# Side-chain substitutions at a nanobody interface with a DUF2024 protein

A loop arginine, directly beside an aspartate, marks this site on the DUF2024 domain-containing protein from Pseudomonas. The pair presents opposite charges to a nanobody (VHH), while nearby helices supply a phenylalanine and further charged side chains.

Target sequence: MTLKVYDTHVRTQDGRYLHFDVLIDRNDQAFAQACARRFLAEQGIEDQDIILNDCRFCHVEPGNPAVDEAIARQGFFVLKLQGCEA

Starting nanobody: EVQLVESGGGVVQPGGSLRLSCAASGFTSSFYRMEWYRQAAGIERELIAAIFRDGIQIYVDSVKGRFTISRDNSENTMYLQMNSLRAEDTGLYYCARPPSYGGFGHDDDDEIWGQGTLVTVSS

This is the structural model for those sequences.
């Protein structure tokens, strides 16, 4: 599988900054943004708390078993880069 | 054999509601990622909602908060509850089982599409 990597930058009303990649199985900007919002909800960040959500296609890369399985089970994988809770 | 059948489309006023059904036969739909697409005239099909094996639901921004995907596993049927309908929601609605990647259960299961059900939102 070829992974589509979406580089995502988020600023919140309470001053948090998050940087993460959303990895999905298709070229679909709207779907990538939906996955990013799902991840933000898991981080305790709801739509009304977000000032900026900049999610853009960055590149493709080869799949691997762990990422492929996450995509099959929940639709996306997140590579946490900055500001994200564990 | 393996089949998806949509129903529940119709004509509705703006602000109205419809519930679409996607009945699966020939496979157990809860073992698969299942998707809803819509296609307006002159536009490519767009993915609008998905439900995954873990029960996680993902919606694109244009429908989030208005549409709800769900399953009834005892009926092997997926639903799309559409509320607060707008003229821009007019189109042909399809359910699909996308192709599977190798892993649990099956190698490369085929993509399956339903026939589509028409939703018209007009005043």
């Amino acid at each position: 599988m070829t992974l589509k990597v979406y580089d995502t930058h988020v600023r919140t009303q309470d001053g948090r900054y998050l940087h993460f990649d959303v990895l999905i199985d298709r070229n679909d900007q709207a779907f990538a943004q939906a996955c990013a919002r799902r991840f933000l909800a898991e981080q305790g960040i709801e739509d009304q708390d977000i000032i900026l959500n900049d999610c853009r296609f960055c590149h493709v890369e080869p799949g691997n078993p762990a990422v492929d399985e996450a995509i099959a089970r929940q639709g996306f994988f997140v590579l946490k880069l900055q500001g994200c809770e564990a | 054999e393996v089949q998806l059948v949509e129903s529940g489309g119709g004509v509705v006023q703006p602000g109205g509601s419809l519930r679409l059904s996607c009945a699966a036969s020939g496979f157990t739909s809860s073992f698969y990622r299942m998707e809803w697409y819509r296609q307006a005239a002159g536009i490519e099909r767009e993915l609008i909602a998905a439900i995954f094996r873990d029960g996680i639901q993902i919606y694109v921004d244009s429908v989030k908060g208005r549409f709800t995907i769900s399953r009834d596993n005892s009926e092997n049927t997926m639903y799309l509850q559409m509320n607060s309908l707008r003229a821009e929601d007019t189109g042909l609605y399809y359910c699909a089982r996308p192709p599977s990647y190798g892993g649990f259960g099956h190698d490369d299961d085929d993509e399956i599409w339903g026939q589509g059900t028409l939703v018209t939102v007009s005043s």

All structures and binding changes come from computational assessment of predicted interfaces, not from measurement. Numbering is sequential along each chain and follows no antibody scheme. Each step makes substitutions in the baseline, the best nanobody so far, and is compared with it.

## CDR3 and the CDR1 contact with the target loop

Step 1 makes Gly105→Asp in CDR3, where glycine has no persistent target contact. The substitution is predicted to be tolerated, and the baseline stands. Aspartate finds no partner either. Elsewhere, the backbone of binder Gln57 gains a hydrogen bond to target Arg38, while binder Asp54 loses its backbone bond to target Arg73.

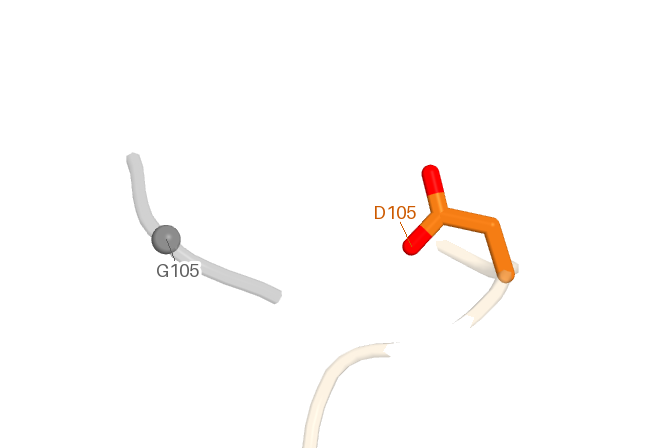
Gly105→Asp is shown with the old binder overlaid on the new pose, old residue gray and new orange; target residues, blue in other close-ups, are too distant to draw. The close-ups each come from a single predicted structure, whose polar contacts are dashed; a bond that most other predictions lack is treated as absent in the text.

Step 2 applies Arg33→Leu to a CDR1 arginine that forms a salt bridge with target Asp25 but lies near the like-charged target Arg26. The modelled interface deteriorates sharply. No reliable pose emerges, so the cause is uncertain; leucine may keep bulk beside the charged loop without a compensating salt bridge.

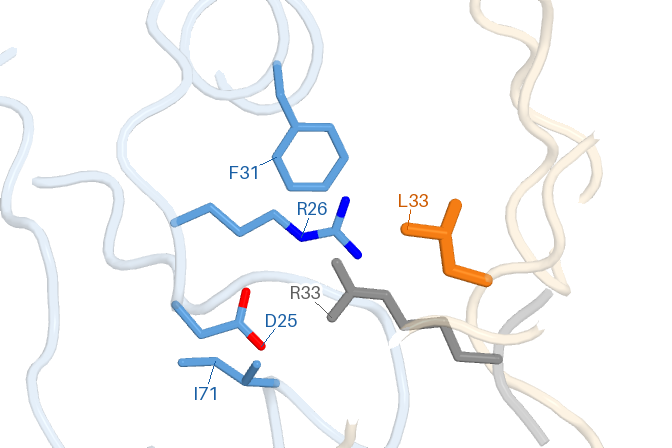
Arg33→Leu is shown with target Asp25, Arg26, Phe31 and Ile71.

In step 3, Arg33→Met replaces the same partner of target Asp25 with a flexible, neutral chain. This is predicted to be severely damaging. The binder cannot be placed with confidence, and flexibility apparently does not make up for the lost charge pair.

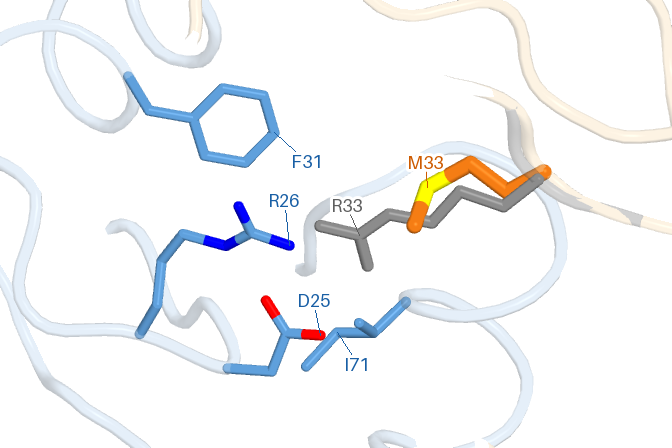
Arg33→Met is overlaid on the earlier pose beside target Asp25, Arg26, Phe31 and Ile71.

## CDR2 and the neighboring binder loops

Step 4 introduces Ile56→Glu in CDR2, where isoleucine rests against target Arg38 and Gln74. The substitution is predicted to destabilize the complex greatly. An acid might seem suited to the nearby arginine, but no dependable pose is available to explain the result.

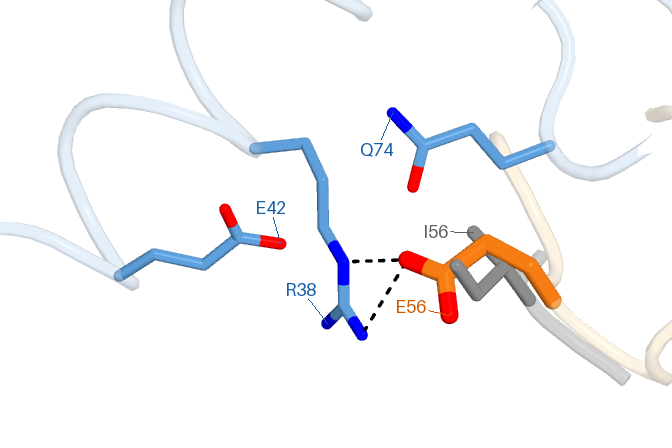
Ile56→Glu appears with target Arg38, Glu42 and Gln74.

Step 5, Asp54→Arg, alters a CDR2 residue that meets target Arg73 through a salt bridge, packing and a backbone hydrogen bond. The modelled interface deteriorates. Of those contacts only packing survives, and binder Phe52 also loses target Phe31. Replacing a complementary charge with a like one is the probable cause.

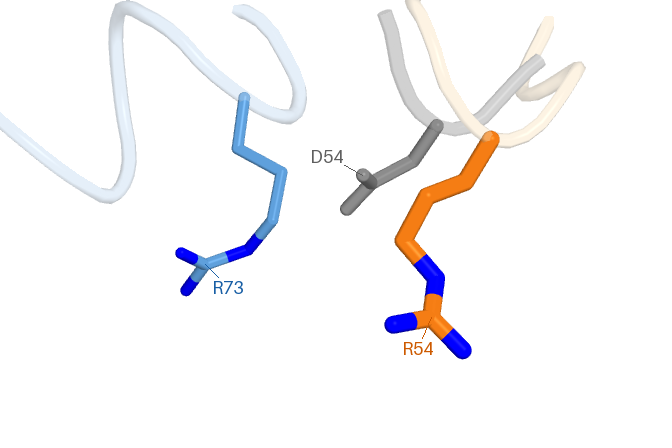
Asp54→Arg is drawn beside target Arg73.

Step 6 makes Arg33→Lys, keeping a positive charge at the position paired with target Asp25. A large destabilization is predicted, and the pose is unresolved. Lysine may retain the repulsion from target Arg26 while lacking arginine's reach and hydrogen-bonding geometry.

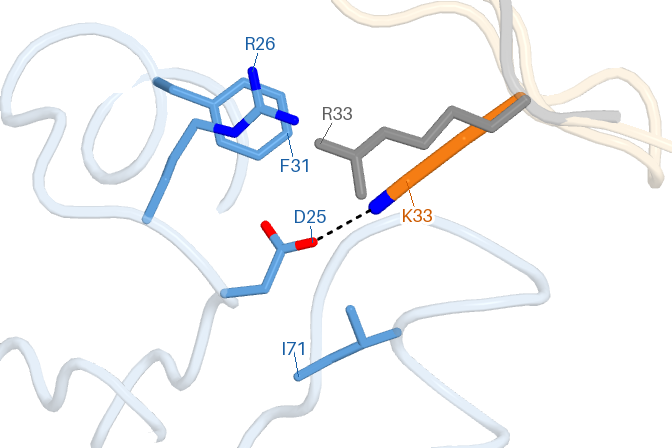
Arg33→Lys appears with target Asp25, Arg26, Phe31 and Ile71.

In step 7, Ile56→Leu moves the branch point of the side chain lying against target Arg38 and Gln74. The change is predicted to be damaging. Leucine keeps both neighbors, but binder Leu47 loses contact with target Arg26, which suggests a subtle shift in fit.

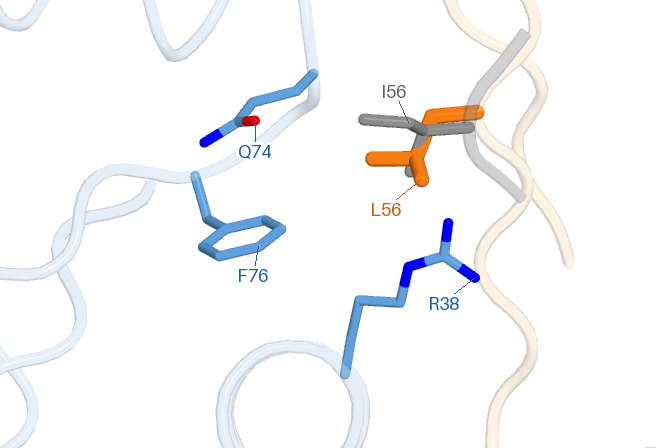
Ile56→Leu is shown with target Arg38, Gln74 and Phe76.

Step 8, Ile56→Asn, puts a small amide in place of the hydrocarbon touching target Arg38 and Gln74. The modelled interface improves, and this variant becomes the baseline. Asn56 hydrogen-bonds to Arg38 and the backbone of Gln74, against which it still packs. Binder Asp54 also gains contact with Gln74, and binder Ile58 with Arg38. An amide, both donor and acceptor, probably suits this polar patch.

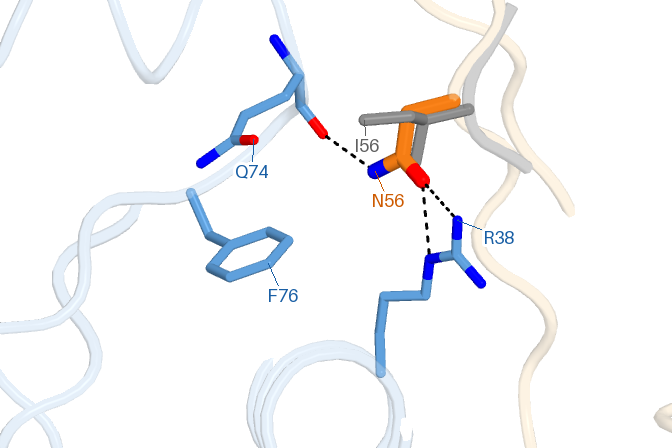
Ile56→Asn is shown with target Arg38, Gln74 and Phe76.

Step 9 combines Glu35→Trp in CDR1 with Tyr101→Gln in CDR3. The glutamate forms a salt bridge with target Arg26, and the tyrosine leans on target Met1. Together the substitutions are predicted to destabilize the complex. Trp35 lies against Arg26, Gln101 touches target Ala72, and binder Arg33 is no longer close to Arg26. The lost salt bridge is a plausible cost, although neither substitution is tested alone.

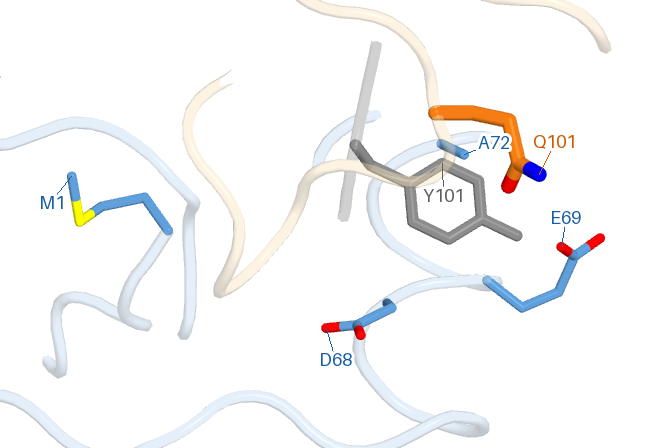
Tyr101→Gln appears with target Met1, Asp68, Glu69 and Ala72.

Step 10 makes Tyr101→Ser, removing the ring that contacts target Met1. The modelled interface is essentially unchanged in quality, and the baseline keeps tyrosine. Serine has no lasting contact, which implies that the Met1 packing contributes little and points toward position 35 in the preceding step.

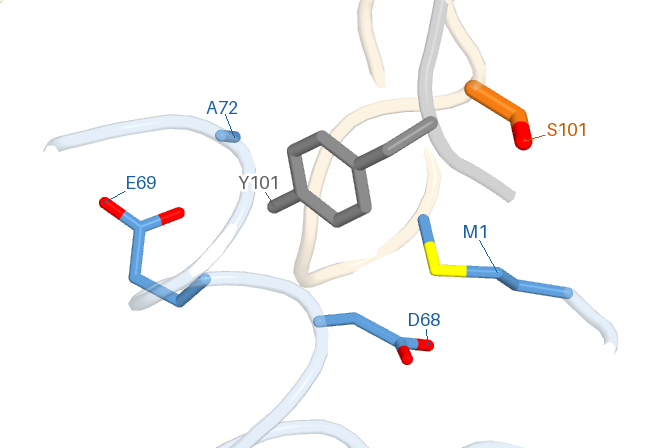
Tyr101→Ser appears with target Met1, Asp68, Glu69 and Ala72.

In step 11, Arg33→Gly removes the side chain that pairs with target Asp25 and approaches target Arg26. This is predicted to be advantageous and is carried forward. Glycine makes no stable contact. Arginine's salt bridge may only partly offset crowding and repulsion: leucine, methionine and lysine would keep some of that burden, whereas glycine escapes it. Those variants lack Asn56, however, so the comparison is imperfect.

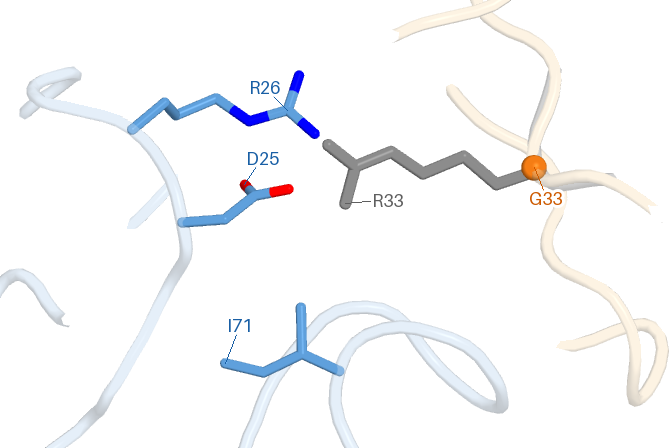
Arg33→Gly is drawn with target Asp25, Arg26 and Ile71.

Step 12 pairs Arg53→His with Asn56→Gly in CDR2. The arginine forms a salt bridge with target Glu69 and meets target Arg73 through packing and a backbone bond; the asparagine bonds to target Arg38 and Gln74. The modelled interface deteriorates markedly. His53 keeps the Arg73 contacts but loses Glu69, and Gly56 only grazes Arg38. These polar losses probably outweigh new packing of binder Phe104 against target Ala72 and Arg73, though their shares are unknown.

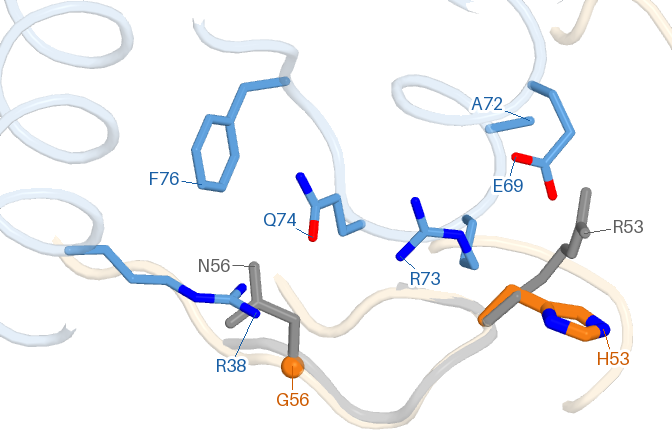
Arg53→His and Asn56→Gly are shown with target residues including Arg38, Glu69, Arg73 and Gln74.

## CDR3 and the CDR2 contacts with the target helices

Step 13 repeats Gly105→Asp on the current baseline, where glycine still has no regular partner. Again it is predicted to be tolerated and is not retained. The aspartate remains unengaged, consistent with the neutral result.

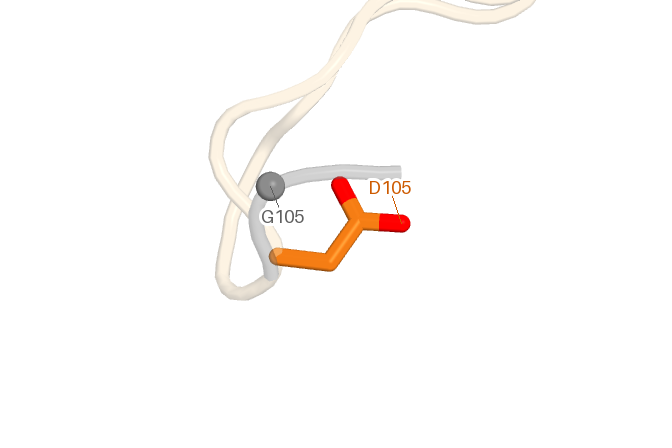
Gly105→Asp is shown with the old binder overlaid on the new pose and no target residue within drawing range.

Step 14 joins Asp54→Gly with Tyr101→Ala. The aspartate touches target Arg73 and Gln74, with a salt bridge and backbone bond to the former, while the tyrosine contacts target Met1. The pair is predicted to be damaging. Gly54 keeps only the backbone bond, Ala101 has no steady partner, and binder Arg53 loses its own backbone bond to Arg73. Since serine is tolerated at 101, losing Asp54 is the likelier cause.

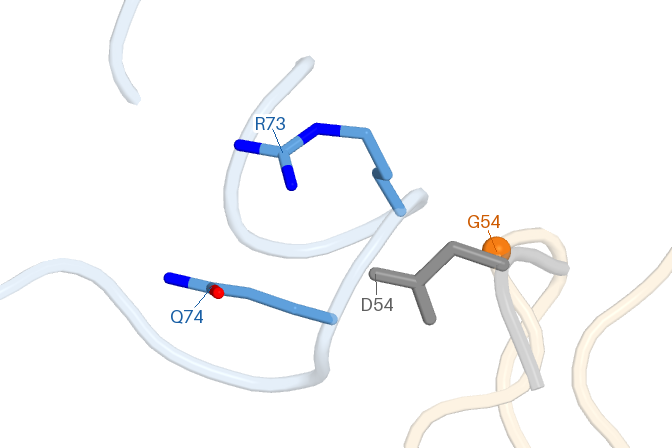
Asp54→Gly is drawn beside target Arg73 and Gln74.

Step 15 combines Gly105→Asp with Glu111→Leu, at CDR3 positions that both lack persistent target contacts. The combination is predicted to stabilize the complex and becomes the baseline. Asp105 now forms a salt bridge with target Lys4, hydrogen-bonds to the backbone of target Thr2 and rests on target Met1, which binder Tyr101 releases. Binder His106 gains packing and a backbone bond with target Asp25, plus a hydrogen bond to target Arg26.

Leu111 itself stays unengaged. Because Asp105 alone is neutral, the substitution at 111 probably acts indirectly, perhaps letting an acid-rich loop rearrange by easing its internal repulsion.

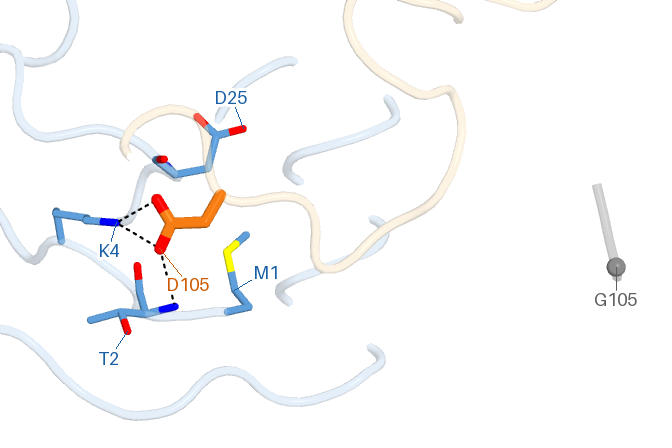
Gly105→Asp is shown with the old binder overlaid on the new pose, beside target Met1, Thr2, Lys4 and Asp25.

Step 16 makes Asn56→Ile and Ser100→Phe. The asparagine hydrogen-bonds to target Arg38 and Gln74, and the CDR3 serine just brushes target Ala72. Severe damage is predicted, with no trustworthy pose. Isoleucine cannot supply the amide's bonds and phenylalanine may crowd the loop, but their effects cannot be separated.

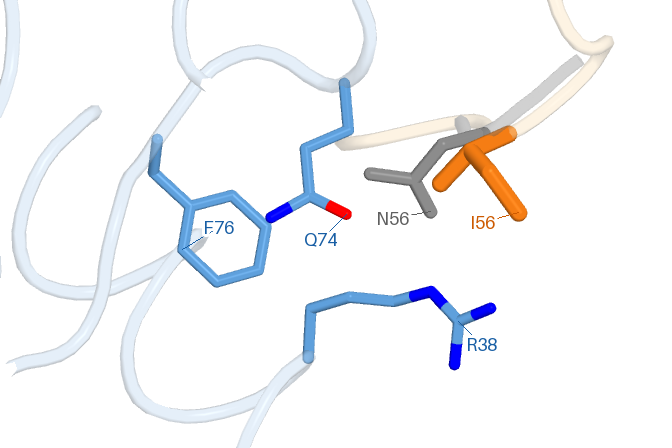
Asn56→Ile is overlaid on the earlier pose beside target Arg38, Gln74 and Phe76.

In step 17, Arg53→Asn shortens the residue that pairs with target Glu69 and lies along target Arg73. The modelled interface deteriorates. Asn53 keeps the backbone bond to Arg73 and adds a hydrogen bond to the backbone of target Ala72. Binder Asp54 regains a salt bridge with Arg73, and binder Asp107 touches target Asn27. These gains apparently fail to replace arginine's charge pairing and packing.

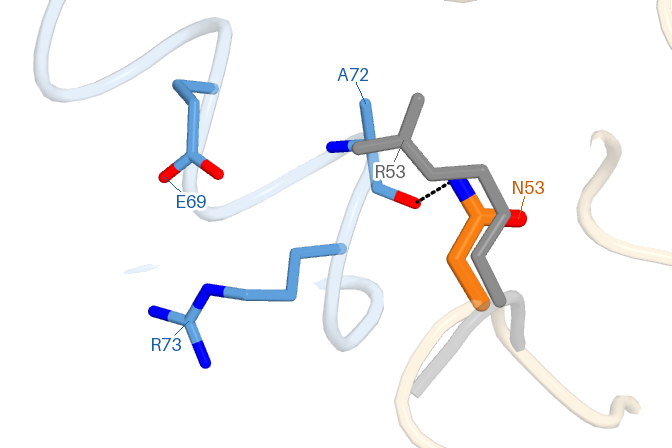
Arg53→Asn appears with target Glu69, Ala72 and Arg73.

Step 18 introduces Ser100→Ile and Asp105→Ile, where serine skims target Ala72 and aspartate engages target Met1, Thr2 and Lys4. The pair is predicted to destabilize the complex strongly. Neither isoleucine holds a target contact, and binder His106 loses target Asp25 and Arg26. Removing the acidic anchor may release the loop, although position 100 could contribute.

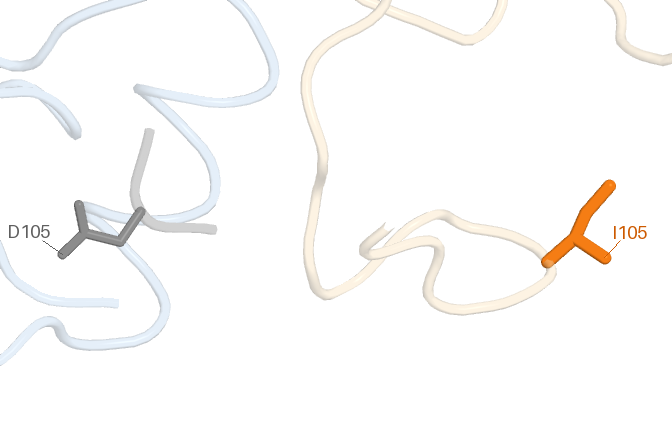
Asp105→Ile is shown with the old binder overlaid on the new pose and no target residue near enough to draw.

## The interface as a whole

The best design is that of step 15, carrying Arg33→Gly, Ile56→Asn, Gly105→Asp and Glu111→Leu. Its interface is confidently modelled and predicted to be far better than the starting one.

Final nanobody: EVQLVESGGGVVQPGGSLRLSCAASGFTSSFYGMEWYRQAAGIERELIAAIFRDGNQIYVDSVKGRFTISRDNSENTMYLQMNSLRAEDTGLYYCARPPSYGGFDHDDDDLIWGQGTLVTVSS

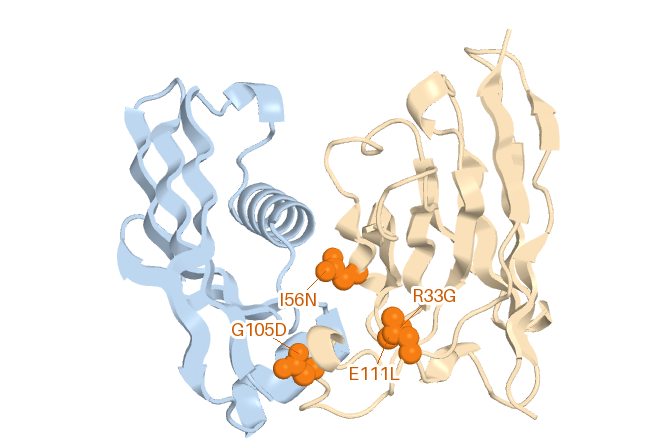
The whole final complex shows the target in pale blue and the binder in pale orange, with side chains that differ from the start as orange spheres.

The predictions favor complementary polar groups around a hydrophobic patch. Binder Leu47, Phe52 and Ile58 cover target Phe31, while framework Asp61 and Lys64 pair with target Arg37 and Asp47, although none of these binder positions is varied. In CDR2, the preference is for arginine at 53 facing target Glu69, aspartate at 54 beside target Arg73, and a small amide at 56 linking target Arg38 and Gln74.

Toward the target's loop and N-terminus, the predictions favor an acid at binder position 35 for target Arg26, glycine at 33, and Asp105 accompanied by Leu111, with which CDR3 reaches target Lys4, Asp25 and Arg26. Position 101 appears permissive. They disfavor leucine, methionine or lysine at 33, a positive charge at 54, glutamate or leucine at 56, and trading arginine at 53 for a shorter, neutral side chain.